# Fitting a nanobody to the strands and loops of a DUF4440 protein

How can a binder cover hydrophobic side chains without leaving the polar groups between them unpaired? That was the problem posed by this DUF4440 domain-containing protein, whose site mixed phenylalanine, valine and leucine with charged residues and exposed backbone.

The target sequence: MKFLLPFLGLIFYHLTMAQQPTMQVWTTAWHKADAPTFKNVYSKNALIFPPNKPTVQGNENILDFMKGGLGKVDVFFEAENRVISENLAFEHGVFKDVELSTQKVIGEGNYSVTWILENSVWKIQCHTWSMPVKF

The starting nanobody: QVQLQESGGGLVQSGGSLRLSCAASRNISRYIVVGWYRQAPGNQRELVASIGTGGTTYYVDSVKGRFTISRDIAENTVYLQMNSLNPEDTAVYYCKGIDRRVISGGEYWGKGTQVTVSS

Folding the sequences together gives this model.
Amino acid sequence: MKFLLPFLGLIFYHLTMAQQPTMQVWTTAWHKADAPTFKNVYSKNALIFPPNKPTVQGNENILDFMKGGLGKVDVFFEAENRVISENLAFEHGVFKDVELSTQKVIGEGNYSVTWILENSVWKIQCHTWSMPVKF
Amino acid sequence: QVQLQESGGGLVQSGGSLRLSCAASRNISRYIVVGWYRQAPGNQRELVASIGTGGTTYYVDSVKGRFTISRDIAENTVYLQMNSLNPEDTAVYYCKGIDRRVISGGEYWGKGTQVTVSS
């Protein structure tokens, strides 16, 4: 019994130290329409590379770029691959954006994100996506 | 293949209430954006309300405050509570689902349920 407590303590400690670097962190903040929390999913100096638009630098500017969709667009990410190595993580997969007021798919395609561990919190450092033309 | 089935329609007097249900054939309700549509005779099918996978809702102005869309993940069902019904709400009501896991597709329609509101 005493030997199980140290192992449970380590498991519990590990499970509570940091959230995982997954896009569920992004979608949780997004769907709550919580702009301050959403901004802080990205590191202060993060970059996004929107298709056919200039690079957006900094989490304040990223929020300004995306905030028109808060509370209006349902976003989903399906990870196809995720690699976590100490203080860096990489994830890519597919996404689908649905506008709730029309129930139209307004974006779908592929995404890639790089995460960095900052003060025990995973933050997005780089986020890019593409929307391939249908064949 | 997802299949959607509406139920809960019927005849109701003006001022009355009905609750529509949209049941999915598989345990996937947390992956589907759901919209309720209605179609009166001679009109196009029009969106009434929608609920995202994260629980965010949208209502057209004509039903705000009267209709409530909700999701029960355990029952794999989306509901439309319709209060203060009036004759202009008379239509066939359809649910539409968009499976967010499917690229280029994943849209499904139910077969509809009739709602008739008498004066």

All structures and binding effects described here were computed, and none was measured. At each step, a script mutated the parent sequence, meaning the best nanobody so far. Numbering is sequential along each chain, and residues belong to the nanobody unless assigned to the target.

## Step 1: p.Gly35Val/p.Arg100Tyr/p.Ser104His

Gly35 grazed target Gln103, Arg100 rested on target Phe76, and Ser104 made a backbone hydrogen bond to target Glu108. Replacing all three was expected to reduce affinity greatly. No reliable pose emerged, so the cause stayed unclear.

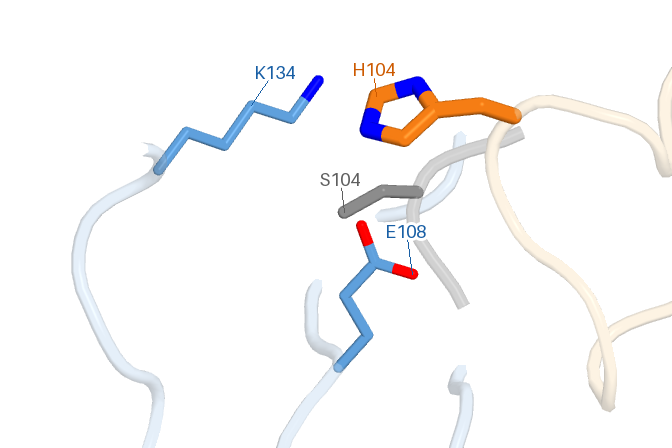
p.Ser104His overlaid on the parent pose near target Glu108 and Lys134, with the old side chain gray, the new orange and the target blue. Here and below, any dashes link polar atoms that lie close in one sampled model; the description keeps to bonds found in a majority of the models.

## Step 2: p.Thr53Leu

Thr53, in CDR2, lay against target Asp74, hydrogen bonding through both backbone and side chain. Leucine was expected to reduce affinity. Its placement was uncertain, but losing the hydroxyl probably cost the aspartate a partner.

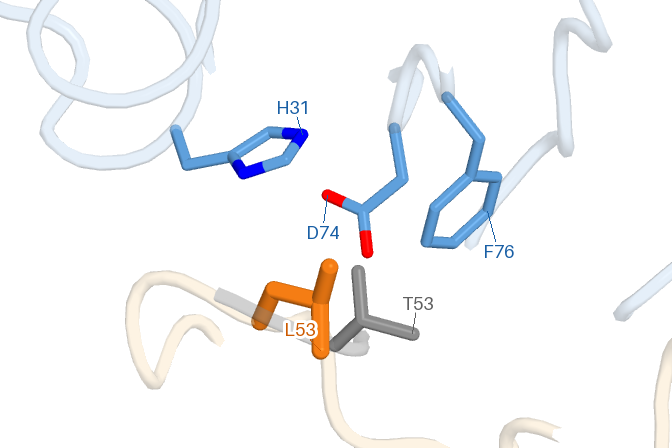
p.Thr53Leu beside target His31, Asp74 and Phe76.

## Step 3: p.Ile103Arg

In CDR3, Ile103 touched target Val94 and Glu108. Arginine was expected to enhance affinity and entered the parent sequence. It formed a salt bridge with target Glu80, which plausibly outweighed the loss of Ser104's backbone bond to target Glu108.

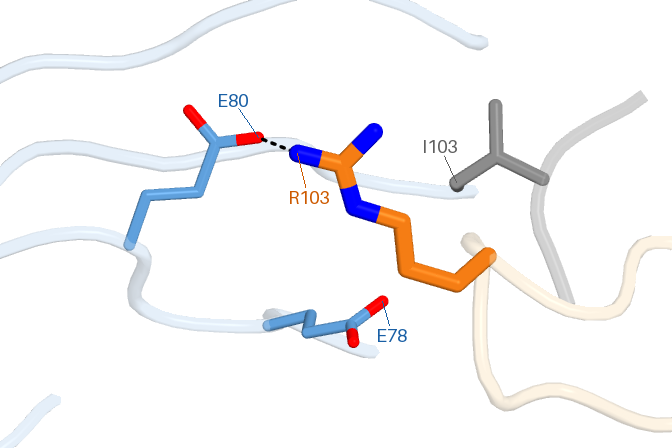
p.Ile103Arg near target Glu78 and Glu80, with the old binder overlaid on the new pose.

## Step 4: p.Gly52Gln/p.Lys96Arg/p.Ile98Phe

Gly52 skimmed target Asp74 and Leu100, Lys96 hydrogen bonded to target Gln103, and Ile98 covered target Val98 and Gln103. These mutations were expected to reduce affinity sharply. No convincing complex formed, perhaps because all three residues grew.

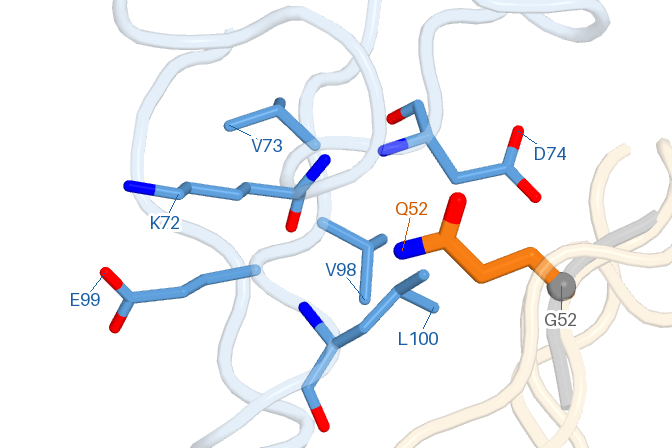
p.Gly52Gln overlaid on the parent pose near target Asp74 and Leu100.

## Step 5: p.Val33Phe/p.Ser50Asp/p.Arg103Ala

Val33 sat against target Asp74 and Val98, Ser50 bonded to the backbone of target Leu100, and Arg103 paired with target Glu80. A large reduction in affinity was expected, with no dependable pose. Added bulk, a new negative charge and the missing salt bridge were all possible causes.

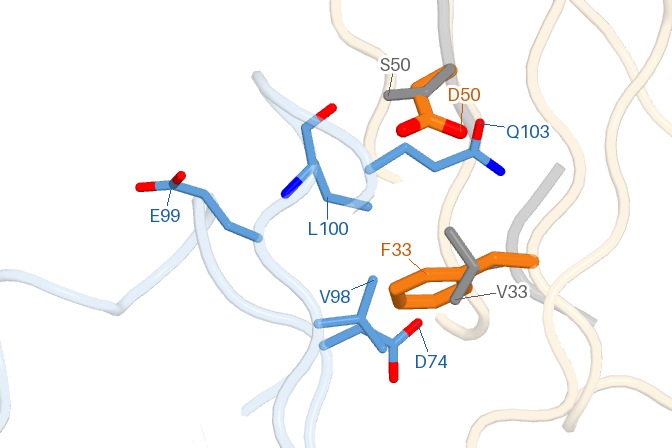
p.Val33Phe/p.Ser50Asp overlaid on the parent pose near target Asp74, Val98 and Leu100.

## Step 6: p.Val33Arg/p.Gly97Phe/p.Gly105Ala

Val33 contacted target Asp74 and Val98, while Gly97 and Gly105 brushed target Gln103 and Lys96, respectively. The combination was expected to reduce affinity greatly. Arg33 gained a salt bridge to target Asp74 and Ala105 made backbone bonds, but Phe97 found no steady partner. Tyr37 lost target Gln103 and Ser50 lost its bond to target Leu100, suggesting that local gains disturbed the wider fit.

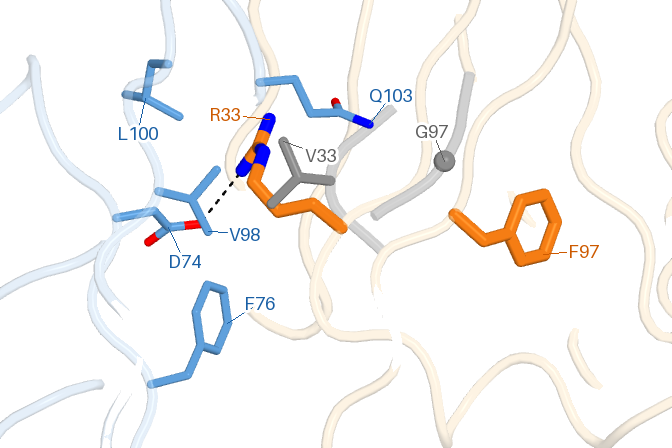
p.Val33Arg/p.Gly97Phe with target Asp74, Phe76 and Gln103.

## Step 7: p.Val34Met/p.Ile98Val/p.Arg100Met

Val34 grazed target Gln103, Ile98 covered target Val98 and Gln103, and Arg100 rested on target Phe76 while pairing with target Asp74. This set was expected to enhance affinity greatly and was carried forward.

Met100 spread across target Asp74, Val75, Phe76, Lys96, Asp97 and Val98. Met34 made a backbone bond to target Gln103, the nanobody's Val98 kept only light contacts, and Ser104 regained target Glu108. Flexible methionine plausibly suited the partly hydrophobic patch, although no mutation was tested alone.

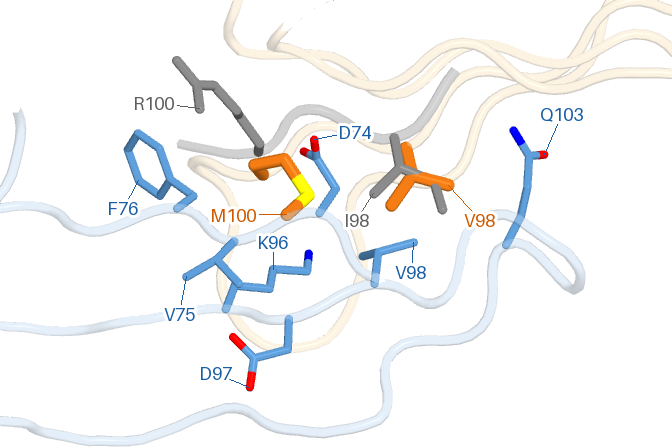
p.Ile98Val/p.Arg100Met with target Phe76, Lys96 and Val98.

## Step 8: p.Met34Ser

Met34, in CDR1, bonded to target Gln103 through its backbone. Serine was expected to leave affinity essentially unchanged, and the parent sequence stayed. The bond survived, suggesting that this side chain mattered little.

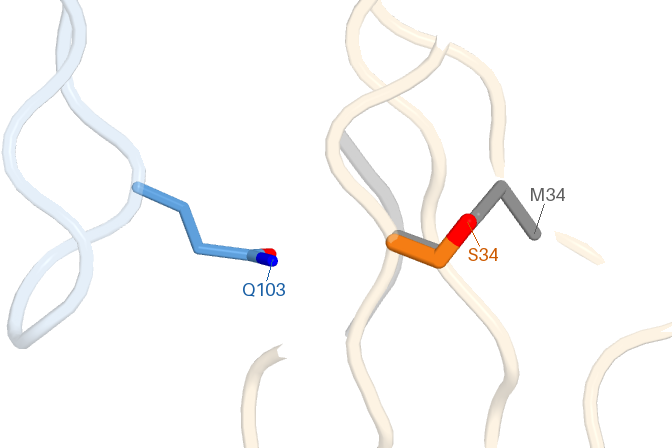
p.Met34Ser beside target Gln103.

## Step 9: p.Gly35Trp/p.Tyr58Arg/p.Arg101Gly

Gly35 lay close to target Gln103, Tyr58 leaned on target Leu100 and Ser101, and Arg101 touched target Phe76. Together, the mutations were expected to reduce affinity severely. Without a trustworthy pose, crowding by tryptophan and lost packing remained conjectures.

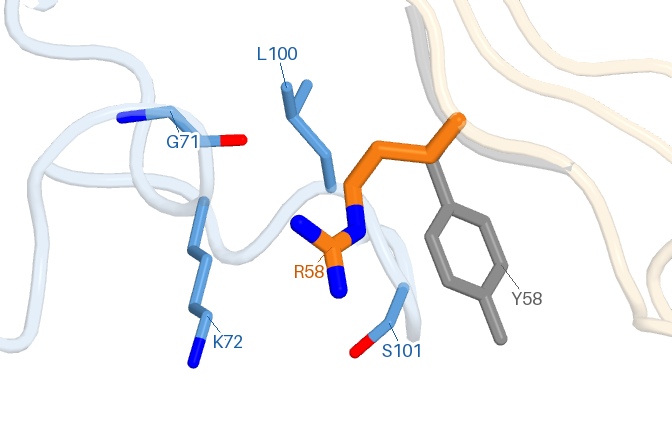
p.Tyr58Arg overlaid on the parent pose near target Leu100 and Ser101.

## Step 10: p.Met34Gln/p.Ser50Met/p.Met100Lys

Met34 and Ser50 bonded to target Gln103 and Leu100, respectively, and Met100 covered the patch around target Phe76. The expectation was greatly reduced affinity. The pose was unresolved, but removing a hydroxyl and placing positive charge near target Lys96 may both have hurt.

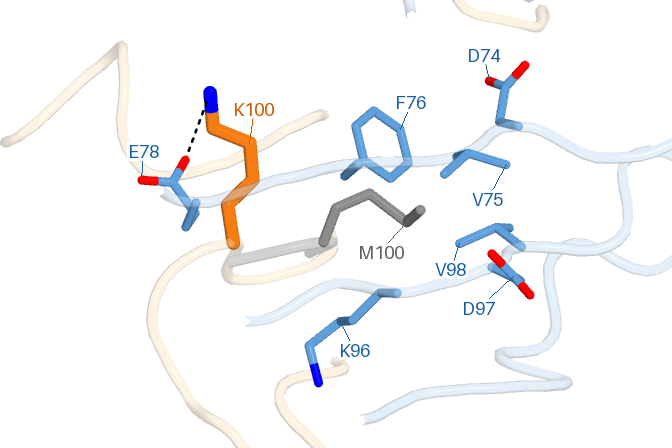
p.Met100Lys among target Asp74, Phe76 and Lys96.

## Step 11: p.Val33Arg/p.Tyr58Lys/p.Ser104Thr

Val33 met target Asp74 and Val98, Tyr58 met target Leu100 and Ser101, and Ser104's backbone held target Glu108. This trio was expected to reduce affinity sharply and gave no clear binding arrangement. Two new charges at packing positions may have been costly to bury.

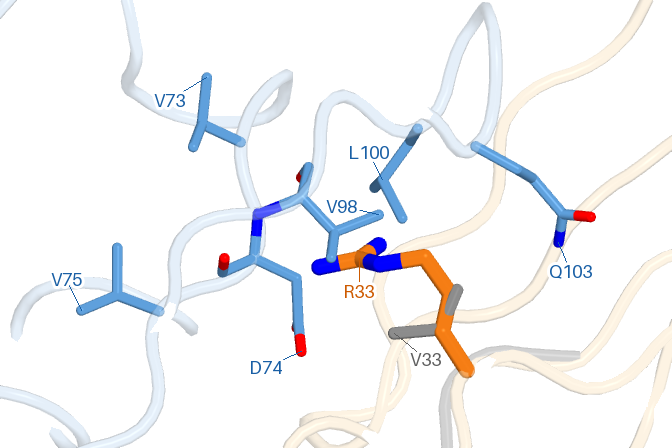
p.Val33Arg overlaid on the parent pose near target Asp74 and Val98.

## Step 12: p.Met100Tyr

Met100 spanned the strands carrying target Phe76 and Lys96. Tyrosine alone was expected to reduce affinity greatly. No reliable pose remained, perhaps because a rigid ring could not follow the surface as methionine had.

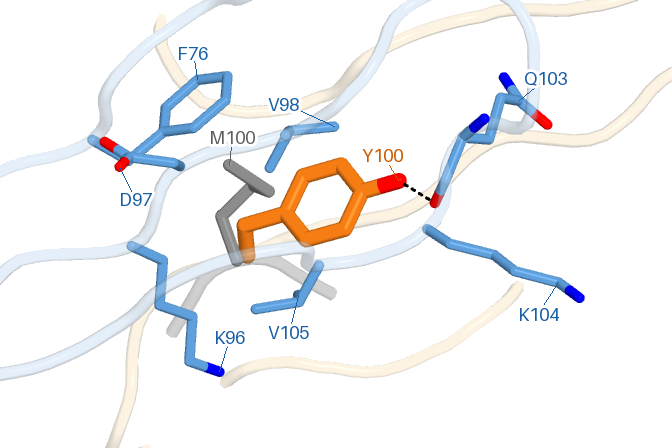
p.Met100Tyr with target Phe76, Lys96 and Val98.

## Step 13: p.Tyr58Gln/p.Arg103Pro/p.Ser104Ala

Tyr58 covered target Leu100 and Ser101, Arg103 now rested on target Val94, and Ser104 bonded to target Glu108. Reduced affinity was expected. Gln58 gained a bond to the backbone of target Gly71 but left target Ser101, Pro103 only brushed target Glu108, and Ala104 kept the backbone bond. Diminished packing was a plausible cause.

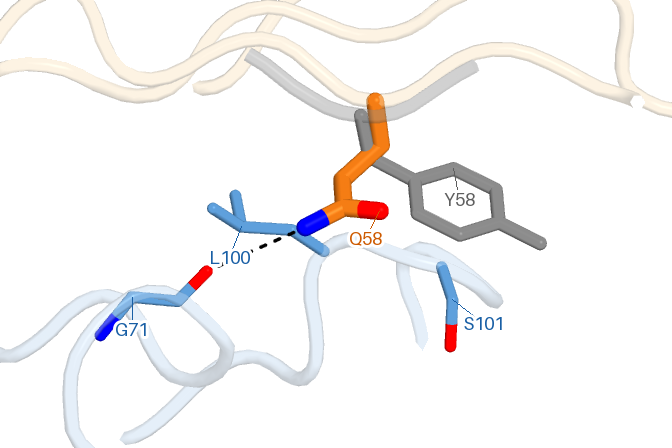
p.Tyr58Gln beside target Gly71, Leu100 and Ser101.

## Step 14: p.Val98Asp

The nanobody's Val98 lightly touched target Lys96, Val98 and Gln103. Aspartate was expected to reduce affinity severely, and the complex became uncertain. A carboxylate probably paid too much to shed water beside the target's valine.

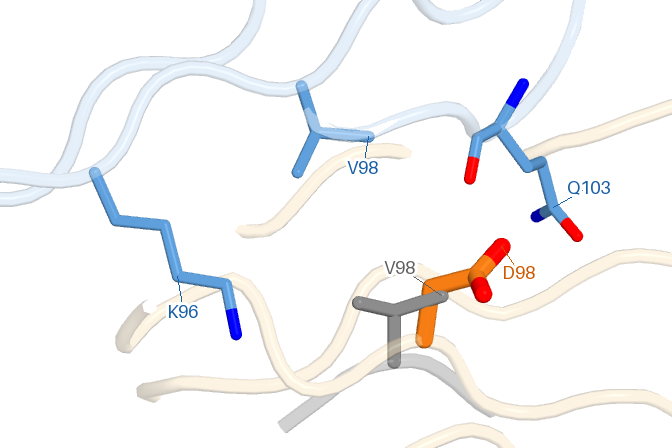
p.Val98Asp overlaid on the parent pose near target Lys96, Val98 and Gln103.

## Step 15: p.Ile28Val/p.Met34Val/p.Val98Ile

Ile28 had no steady contact, Met34 bonded to target Gln103, and Val98 skimmed target Lys96, Val98 and Gln103. These mutations were expected to enhance affinity, giving a new parent sequence. Val28 still had no partner and Val34 lost the backbone bond, but Ile98 settled against target Val98 and Gln103, and Lys96 regained its bond to the backbone of target Gln103. Isoleucine's extra carbon may have improved the fit, though its effect was not isolated.

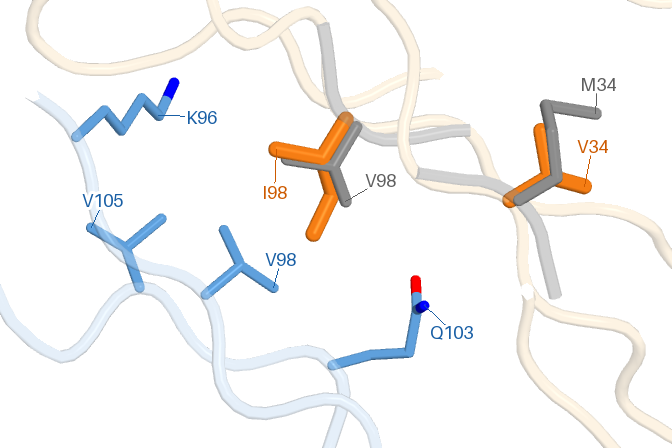
p.Met34Val/p.Val98Ile with target Val98 and Gln103.

## Step 16: p.Ser50Asn/p.Thr56Ser/p.Ile98Arg

Ser50 bonded to target Leu100 and Gln103, Thr56 contacted target His31, Gly71 and Leu100, and Ile98 covered target Val98 and Gln103. The replacements were expected to reduce affinity. Asn50 kept both bonds and Arg98 reached target Val105, but Ser56 retained only target Gly71. That loss, with hydrogen bonds lost from Lys96 and Ser104, may have tipped the balance.

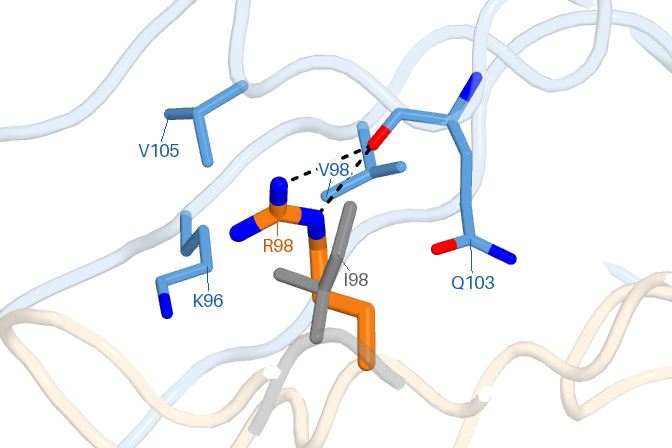
p.Ile98Arg beside target Val98, Gln103 and Val105.

## Step 17: p.Ser50Ala/p.Ile51Thr/p.Arg101His

Ser50 bridged target Leu100 and Gln103, Ile51 grazed target Leu100, and Arg101 lay on target Phe76. Here a large reduction in affinity was expected. Ala50 touched target Gln103 without hydrogen bonding, Thr51 stayed peripheral, and His101 traded target Phe76 for a bond to target Glu78. The missing hydroxyl and lost packing, also seen at Val33 and Thr53, probably contributed.

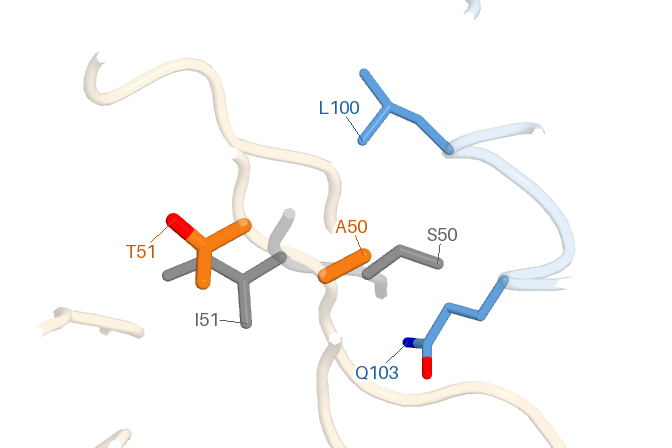
p.Ser50Ala/p.Ile51Thr with target Leu100 and Gln103.

## Step 18: p.Gly35Tyr/p.Ser50Lys/p.Gly54Leu

Gly35 bordered target Gln103, Ser50 bonded to target Leu100 and Gln103, and Gly54 brushed target His31 and Asp74. Enlarging all three was expected to reduce affinity greatly. No credible pose emerged, possibly because of crowding.

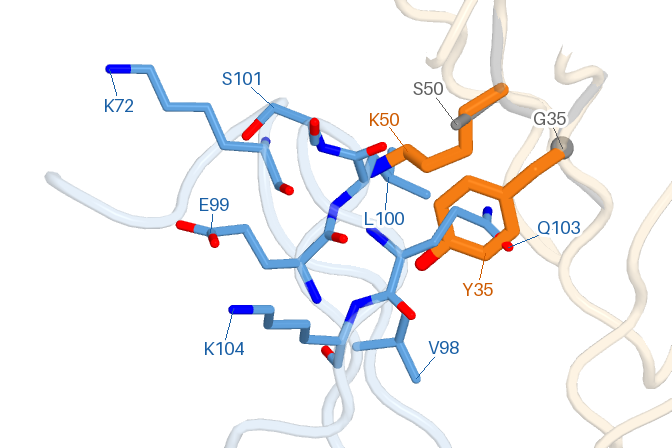
p.Gly35Tyr/p.Ser50Lys overlaid on the parent pose near target Leu100 and Gln103.

## The resulting design: p.Ile28Val/p.Arg100Met/p.Ile103Arg

The best design came from step 15, and its three net mutations were expected to enhance affinity greatly over the start.

Its sequence: QVQLQESGGGLVQSGGSLRLSCAASRNVSRYIVVGWYRQAPGNQRELVASIGTGGTTYYVDSVKGRFTISRDIAENTVYLQMNSLNPEDTAVYYCKGIDMRVRSGGEYWGKGTQVTVSS

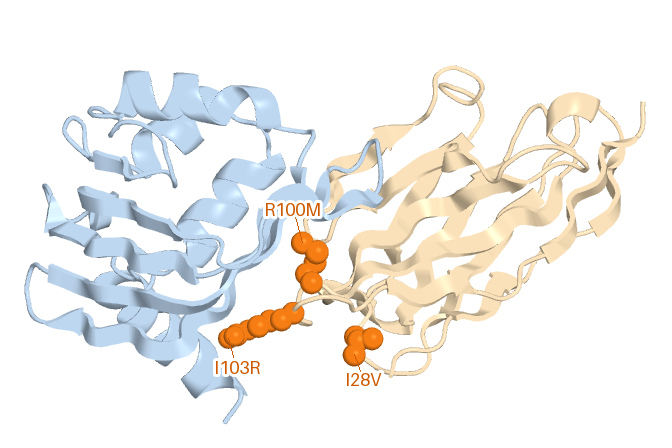
The final complex, with the target pale blue, the nanobody pale orange and the changed side chains as orange spheres.

So what did this target want? In CDR3, the predictions favored flexible Met100 against target Phe76 and its neighbors, hydrophobic Ile98 against target Val98, and Arg103, whose benefit was isolated although its salt bridge did not persist. Backbone bonds from Asp99, Val102 and Gly105 to target Lys96, and from Ser104 to target Glu108, secured the loop.

Elsewhere, they favored small hydroxyl-bearing residues at 50, 53 and 56, compact Val33, and Tyr58 against target Leu100, though of these only Thr53 was tested alone. They disfavored tyrosine at 100, aspartate at 98 and leucine at 53. Every combination that enlarged an interface glycine or replaced Ser50 was also expected to reduce affinity, even when it added contacts.